Student: The target is a Crp/Fnr family transcriptional regulator from Fournierella.

Target sequence: MYESSERENSPWITLDLEGWAPLTEGRAPVQYRKKAILFHQEDAADAVFIVKSGRLRITSYQEDGAEKQLYIAEKGALVGESSCLNGAVHQSSAVAIVDSLVWKIPVLELQEAMEHNWQLTQRVISLLCRKKDVFYRQILDLSFKQATHRNASQLVNLCRQYGKEHEKGVRISIHFTQQDISGIVNASRVTVGNVFNMFIDQGLLTREGKYFIVTDLEAMRNSAATEPAAPGNVKKQKSG

Starting binder: DDDDDDDSFSFLKKIISREGFEKFLSKLGLTYDDVAAYAEKNGYGKFFDDDDDESPMKKALRAAMRALIALELALRRL

In silico complex, binder last:
């Protein structure tokens, strides 16, 4: 479970370098020192980048303006490929988080190589599928965290309105169901049940007959207010 | 063995059709029009042009790109 599924939850992309040889053989990599920016979101996309060594952080702006980390690219990862394949602008920013060596490949050269090398094309497709899995898991994780925040907030509100002191904590002295909560927090009943089970497992909630007892109200308030992973504190280093 | 590779291409085969892609999008709370409009505005429009004469490998690449674009839009909305 733990070791056998380490790839499923990792935001990390790494591959062997040998499959890139048609593009990298005889080409000198470019050095990017820690914090160097390879490209900004909205920059013209005329090259892709293959990591020889080091580590890049790939980020994107969300609709609310915050930067969101999409994935970490290490040895053998190719970045910038989705934007460059269509000839548009970069849809993400790439920043070196340690000293890195990166091959900069003109996008037309990648396109030509893919047309004549099905194994290279297959490698690119596999990479894209790997990125898809990373993004999908992030979406699932964020959606579950949002449901958790909403459920915690409702339980705190119910304690405020209907709570009575109890030897185990604060008893919510009305009867309600997980289905009642699912309508309020806009999540499926199964999701609400899973969140409640998690709270019980964490020692934040327990059941006595038809009633729920919030056994650690301060921890429940913290869960209601828990922030997602901290966004990057830097908006833009340079307006290009 | 190659089950992971087969699973990856099995997913892509399912979403090559518009119906399969729309089913995937519904899991993300998106419609085809949402993603197509996002793609057009952001320079991804080429990946949403149909070309029935493409090789199976190019169709797989296009399907993979469409899935990533949809996931990018879904992630930006969260």
């Amino acid at each position: 479970m733990y070791e056998s599924s380490e790839r499923e939850n990792s935001p990390w992309i790494t591959l062997d370098l040998e499959g890139w040889a048609p593009l990298t053989e005889g080409r000198a990599p470019v050095q990017y020192r820690k914090k160097a920016i390879l490209f900004h979101q909205e920059d013209a996309a005329d090259a892709v980048f293959i990591v020889k060594s080091g580590r890049l952080r790939i980020t994107s702006y969300q609709e609310d303006g915050a930067e969101k980390q999409l994935y970490i690219a290490e040895k053998g990862a190719l970045v910038g490929e989705s934007s460059c394949l269509n000839g548009a602008v970069h849809q993400s920013s790439a920043v070196a988080i340690v000293d890195s060596l990166v091959w900069k490949i003109p996008v037309l050269e990648l396109q030509e190589a893919m047309e004549h090398n099905w194994q290279l094309t297959q490698r690119v497709i596999s990479l894209l599928c790997r990125k898809k899995d990373v993004f999908y898991r992030q979406i699932l994780d964020l959606s579950f965290k949002q449901a958790t925040h909403r459920n915690a907030s409702q339980l705190v509100n119910l304690c405020r309105q209907y709570g009575k002191e109890h030897e185990k904590g604060v008893r919510i002295s009305i009867h309600f169901t997980q289905q009642d909560i699912s309508g309020i927090v806009n999540a499926s009943r199964v999701t609400v049940g899973n969140v409640f089970n998690m709270f019980i497992d964490q020692g934040l909630l327990t059941r006595e007959g038809k009633y729920f007892i919030v056994t650690d109200l301060e921890a429940m308030r913290n869960s209601a207010a828990t922030e997602p992973a901290a966004p990057g504190n830097v908006k833009k280093q340079k307006s290009g | 063995d190659d089950d992971d590779d087969d699973d990856s291409f099995s997913f892509l085969k399912k979403i090559i059709s518009r119906e399969g892609f729309e089913k995937f999008l519904s899991k993300l709370g998106l419609t085809y029009d949402d993603v197509a409009a996002y793609a057009e505005k952001n320079g991804y429009g080429k990946f949403f042009d149909d070309d029935d004469d493409e090789s199976p490998m190019k169709k797989a690449l296009r399907a993979a790109m469409r899935a990533l674009i949809a996931l990018e839009l879904a992630l930006r909305r969260l």

Every structure here is predicted, and each binding outcome is inferred from those models rather than measured.

What happens in the first step, with binder Ala60 to Thr and Met65 to Glu?

Tutor: Predicted affinity falls, so the starting design remains the baseline. Thr60 rests more fully against target Ile125, while Glu65 trades methionine's contact with target Leu128 for a hydrogen bond to Ser82. Placing a charge beside a hydrophobic patch may be costly, but the two swaps aren't separated.

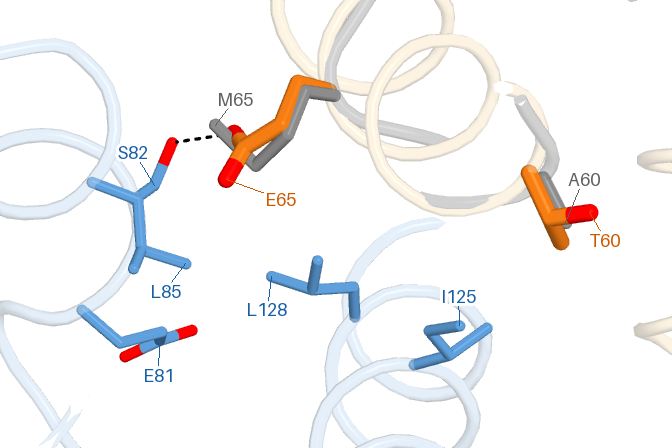
Ala60 to Thr and Met65 to Glu near target Ser82, Ile125 and Leu128, with old side chains gray, new ones orange and target residues blue. These views use one predicted model apiece and draw its polar contacts as dashes; a bond that most other predictions lack is treated as absent in the text.

Student: What about binder Glu72 to Lys?

Tutor: Predicted affinity rises sharply, and this becomes the baseline. In the binder's fifth helix, glutamate only grazes target Gln91, whereas lysine hydrogen-bonds to that residue's backbone and to target Ser60. This polar site seems to suit a long hydrogen-bond donor.

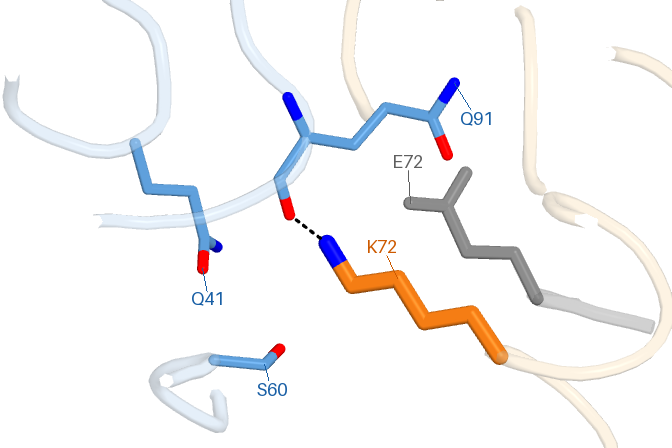
Glu72 to Lys beside target Gln41, Ser60 and Gln91.

Student: And Leu61 to His, in the same helix?

Tutor: There is a steep fall in predicted affinity, so leucine stays. It nestles against target Leu85 and Met114, while the histidine version has no reliably modelled binding arrangement. A polar ring probably fits this greasy patch poorly.

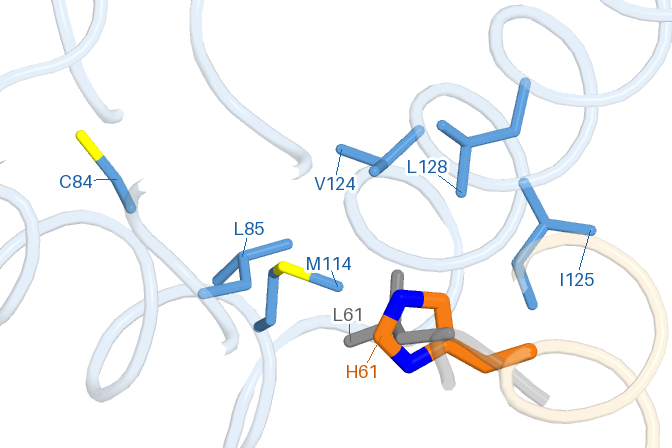
Leu61 to His among target Leu85, Met114 and Ile125.

Student: How does binder Leu75 to Gln fare?

Tutor: Predicted affinity falls, and the baseline holds. Leucine lies against target Phe135, Gln138 and Ile139. Glutamine keeps Ile139 and reaches target Lys68 but loses the others, suggesting that its amide covers this surface less well.

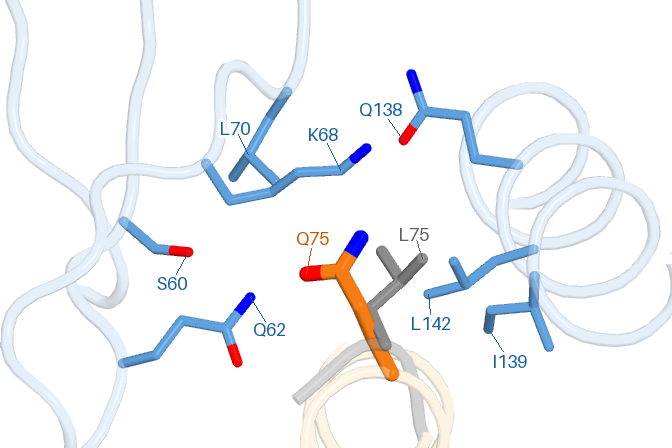
Leu75 to Gln near target Lys68, Gln138 and Ile139.

Student: Suppose the binder takes Leu75 to Phe with Leu78 to Arg?

Tutor: Predicted affinity falls a long way, and neither is kept. Phe75 adds target Lys68 and Leu70 but loses Phe135. At the binder's end, Arg78 turns light contacts into hydrogen bonds with target Ser143 and, through its own backbone, Gln146. Both replacements at 75 give up Phe135, which may matter, though arginine could share the blame.

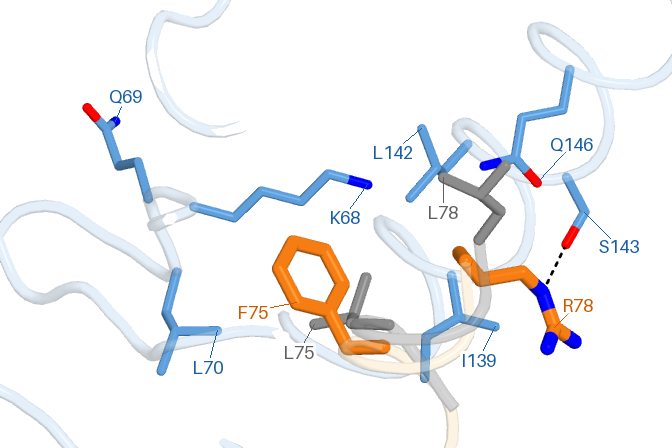
Leu75 to Phe and Leu78 to Arg with target Lys68, Leu70, Ser143 and Gln146.

Student: What do binder Leu12 to Met and Phe47 to Leu do?

Tutor: They lower predicted affinity and are dropped. Position 12 touches target Cys129 either way. In the fourth helix, Phe47 spans target Ser82, Leu85 and Ala88, whereas leucine meets only Asn86. Losing the broad aromatic ring is a plausible cause, though it isn't isolated.

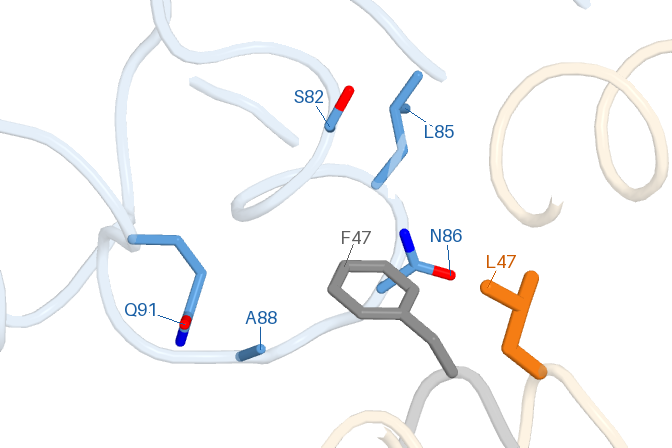
Phe47 to Leu near target Ser82, Leu85, Asn86 and Ala88.

Student: What about Asp5 to Asn and Gly43 to Trp, in the binder's loops?

Tutor: Predicted affinity falls, leaving the baseline in place. Position 5 has no lasting target contact, and either residue at 43 just brushes target Ala88 and Val89. These contacts don't explain the result; perhaps glycine allows a turn that tryptophan strains.

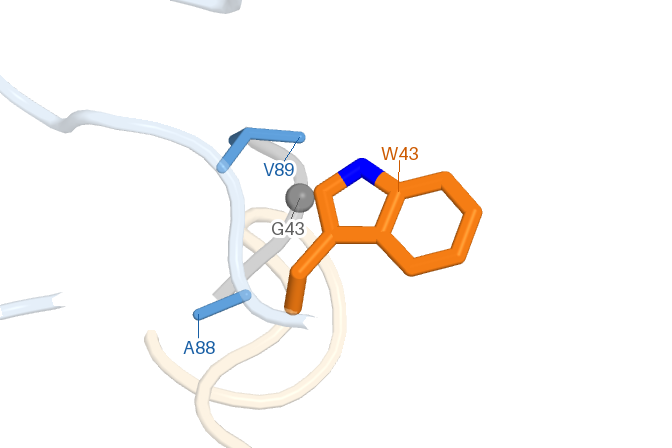
Gly43 to Trp beside target Ala88 and Val89.

Student: How does the step with binder Leu68 to Val turn out?

Tutor: Predicted affinity is about level, and leucine is retained. It reaches target Glu81, Leu128, Lys131, Lys132 and Phe135, while the shorter valine keeps only Leu128. The binder shifts, however, and new hydrogen bonds from its Tyr38 and Asn42 to target Gln91 and Val89 may compensate.

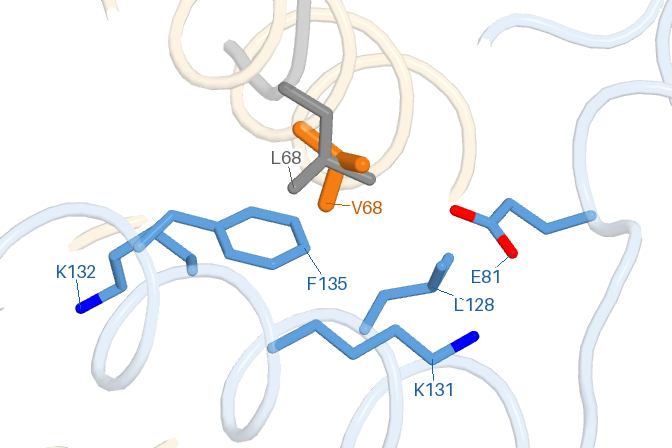
Leu68 to Val among target Leu128, Lys131, Lys132 and Phe135.

Student: And binder Ser10 to Lys with Leu73 to Phe?

Tutor: Predicted affinity hardly moves, so neither carries forward. Neither position steadily engages the target before or after, which probably explains the tolerance.

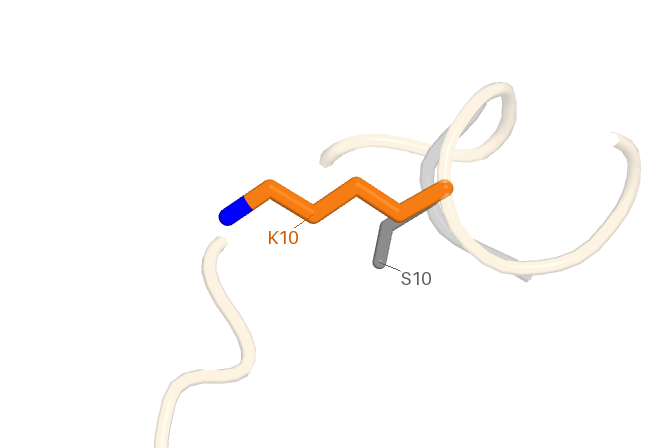
Ser10 to Lys, with no target residue close enough to draw.

Student: What comes of binder Ala60 to Ile and Arg77 to Leu?

Tutor: Little changes in predicted affinity, and the baseline stands. Isoleucine leans on target Ile125, which alanine only skims, while position 77 forms no steady contact either way. Extra contact at 60 appears to offer little.

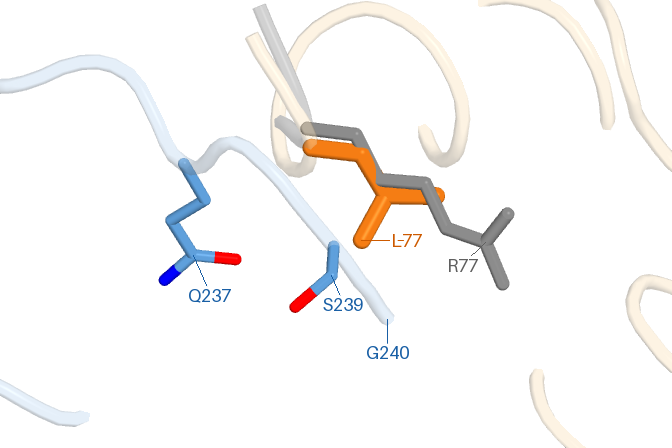
Arg77 to Leu with target Gln237, Ser239 and Gly240.

Student: How about binder Leu68 to Phe with Ala74 to Ile?

Tutor: Predicted affinity falls heavily, and both are discarded. Position 74 touches target Ile139 as before. Phe68 keeps target Lys131 and Phe135 and gains Ser82, but loses Glu81, Leu128 and Lys132 as the binder repositions. The ring may be too bulky here, although Ile74 could contribute.

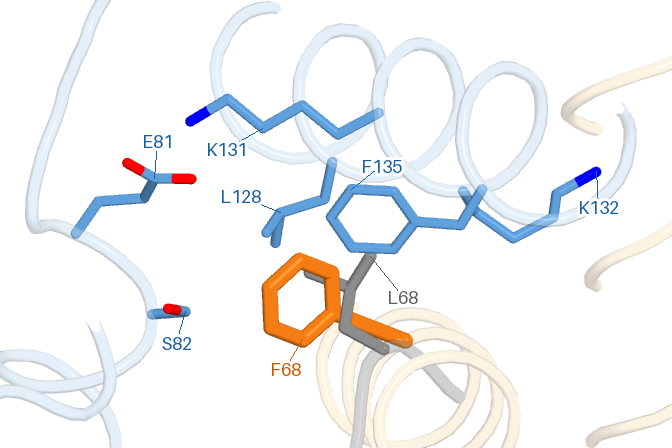
Leu68 to Phe near target Glu81, Ser82, Leu128 and Lys132.

Student: What follows from binder Ser8 to Asp and Arg76 to Leu?

Tutor: Predicted affinity rises, and both join Lys72 in the baseline. Position 8, in the first helix, stays against target Cys129. Position 76 gives up a salt bridge with target Glu63, but leucine settles against Gln62 and Lys68, and its backbone hydrogen-bonds to Gln62. That fit may outweigh the charge pair, though either swap could supply the gain.

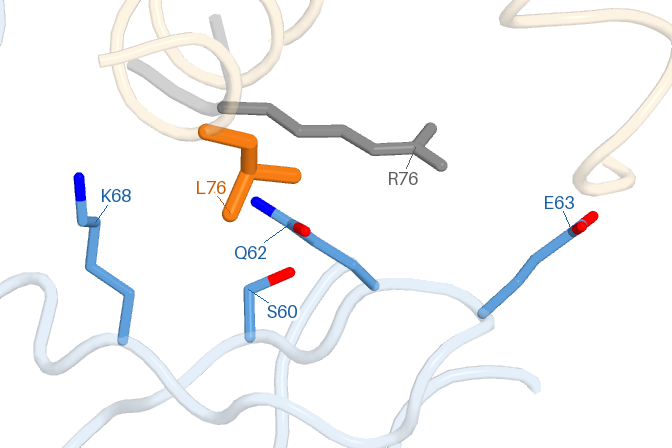
Arg76 to Leu beside target Gln62, Glu63 and Lys68.

Student: From there, what about binder Leu68 to Phe with Leu76 to Phe?

Tutor: The fall in predicted affinity is large, so both leucines stay. Phe68 again gains target Ser82 and loses Lys132. Phe76 spreads onto target Ser60 and Leu70 but loses the hydrogen bond to Gln62. Two steep falls now share Phe68, which suggests crowding without isolating it.

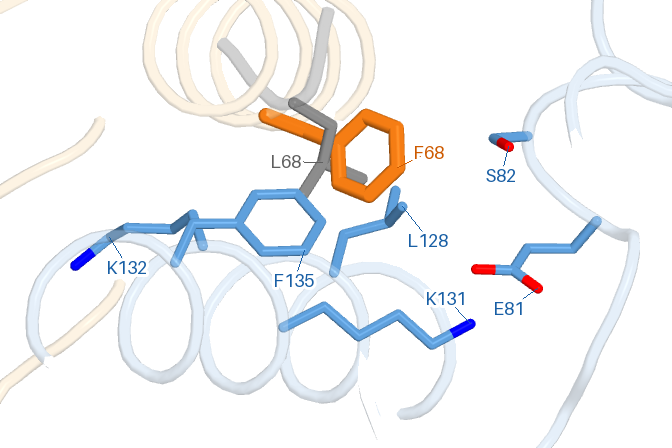
Leu68 to Phe among target Ser82, Lys131, Lys132 and Phe135.

Student: What does binder Tyr44 to Leu do alone?

Tutor: It leaves predicted affinity roughly unchanged, and tyrosine remains. Both side chains sit against target Val89 and Gln91, so the ring and hydroxyl seem dispensable here.

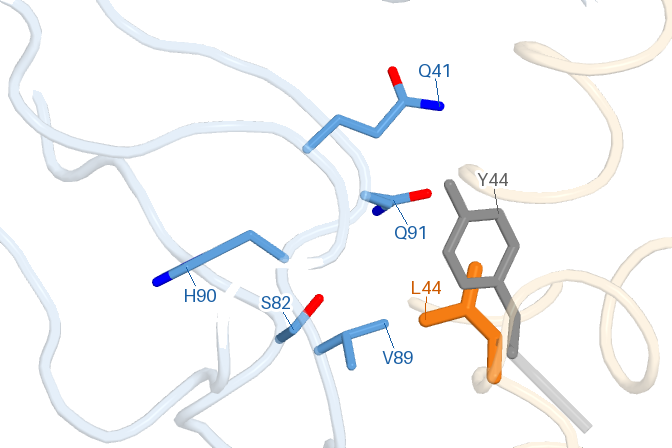
Tyr44 to Leu beside target Val89 and Gln91.

Student: And binder Leu12 to Val with Leu71 to Ala?

Tutor: This pair raises predicted affinity and enters the baseline. Val12 eases away from target Cys129, and Ala71 keeps target Lys132 and Phe135 while releasing Tyr136 and Ile139. Elsewhere, binder Phe24 gains target Lys132, and binder Lys72 gains Phe135. Smaller side chains may let their neighbors settle closer, but neither swap can be credited alone.

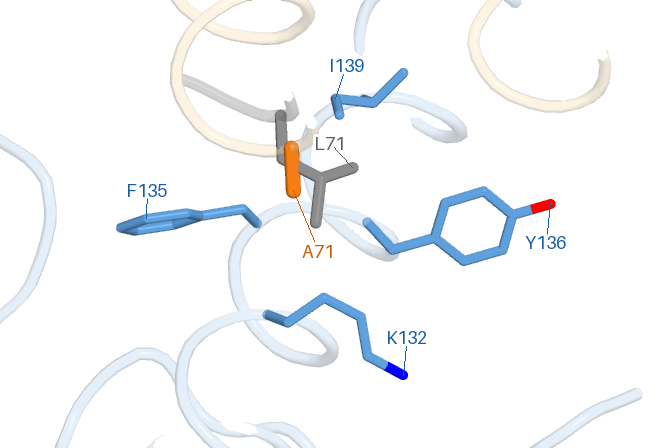
Leu71 to Ala near target Lys132, Phe135, Tyr136 and Ile139.

Student: Which design is best overall?

Tutor: The one carrying Ser8 to Asp, Leu12 to Val, Leu71 to Ala, Glu72 to Lys and Arg76 to Leu. Its predicted affinity is far above the start's, and its interface is modelled with confidence.

Final binder: DDDDDDDDFSFVKKIISREGFEKFLSKLGLTYDDVAAYAEKNGYGKFFDDDDDESPMKKALRAAMRALIAAKLALLRL

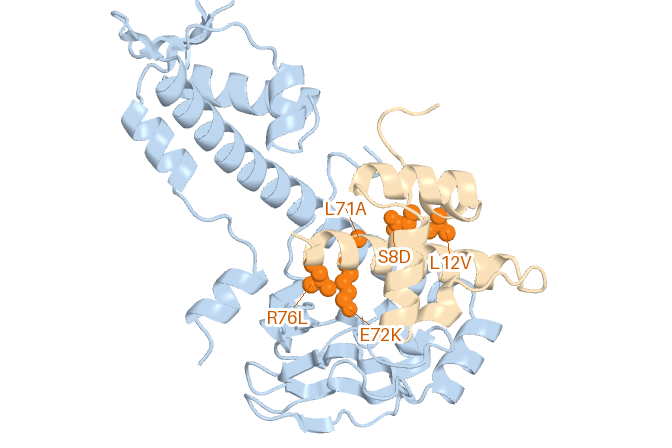
The whole final complex, with the target pale blue, the binder pale orange and side chains that differ from the start as orange spheres.

Student: So what does this target want from a binder?

Tutor: The predictions favor a mostly hydrophobic fifth helix with moderately sized side chains: binder Leu61 against target Leu85 and Met114, Leu68 against Lys131, Lys132 and Phe135, and Leu75 against Phe135 and Ile139. They also favor lysine at binder position 72, donating a hydrogen bond to the backbone of target Gln91, the clearest gain from a single swap.

On evidence from paired swaps only, they favor keeping binder Phe47 and Gly43, and combining Asp8 with Leu76 and Val12 with Ala71. They argue against polar replacements at 61 and 75 and, less certainly, against glutamate at 65 or phenylalanine at 68, 75 and 76. In these models, how well a side chain fits seems to matter more than how much of the target it touches.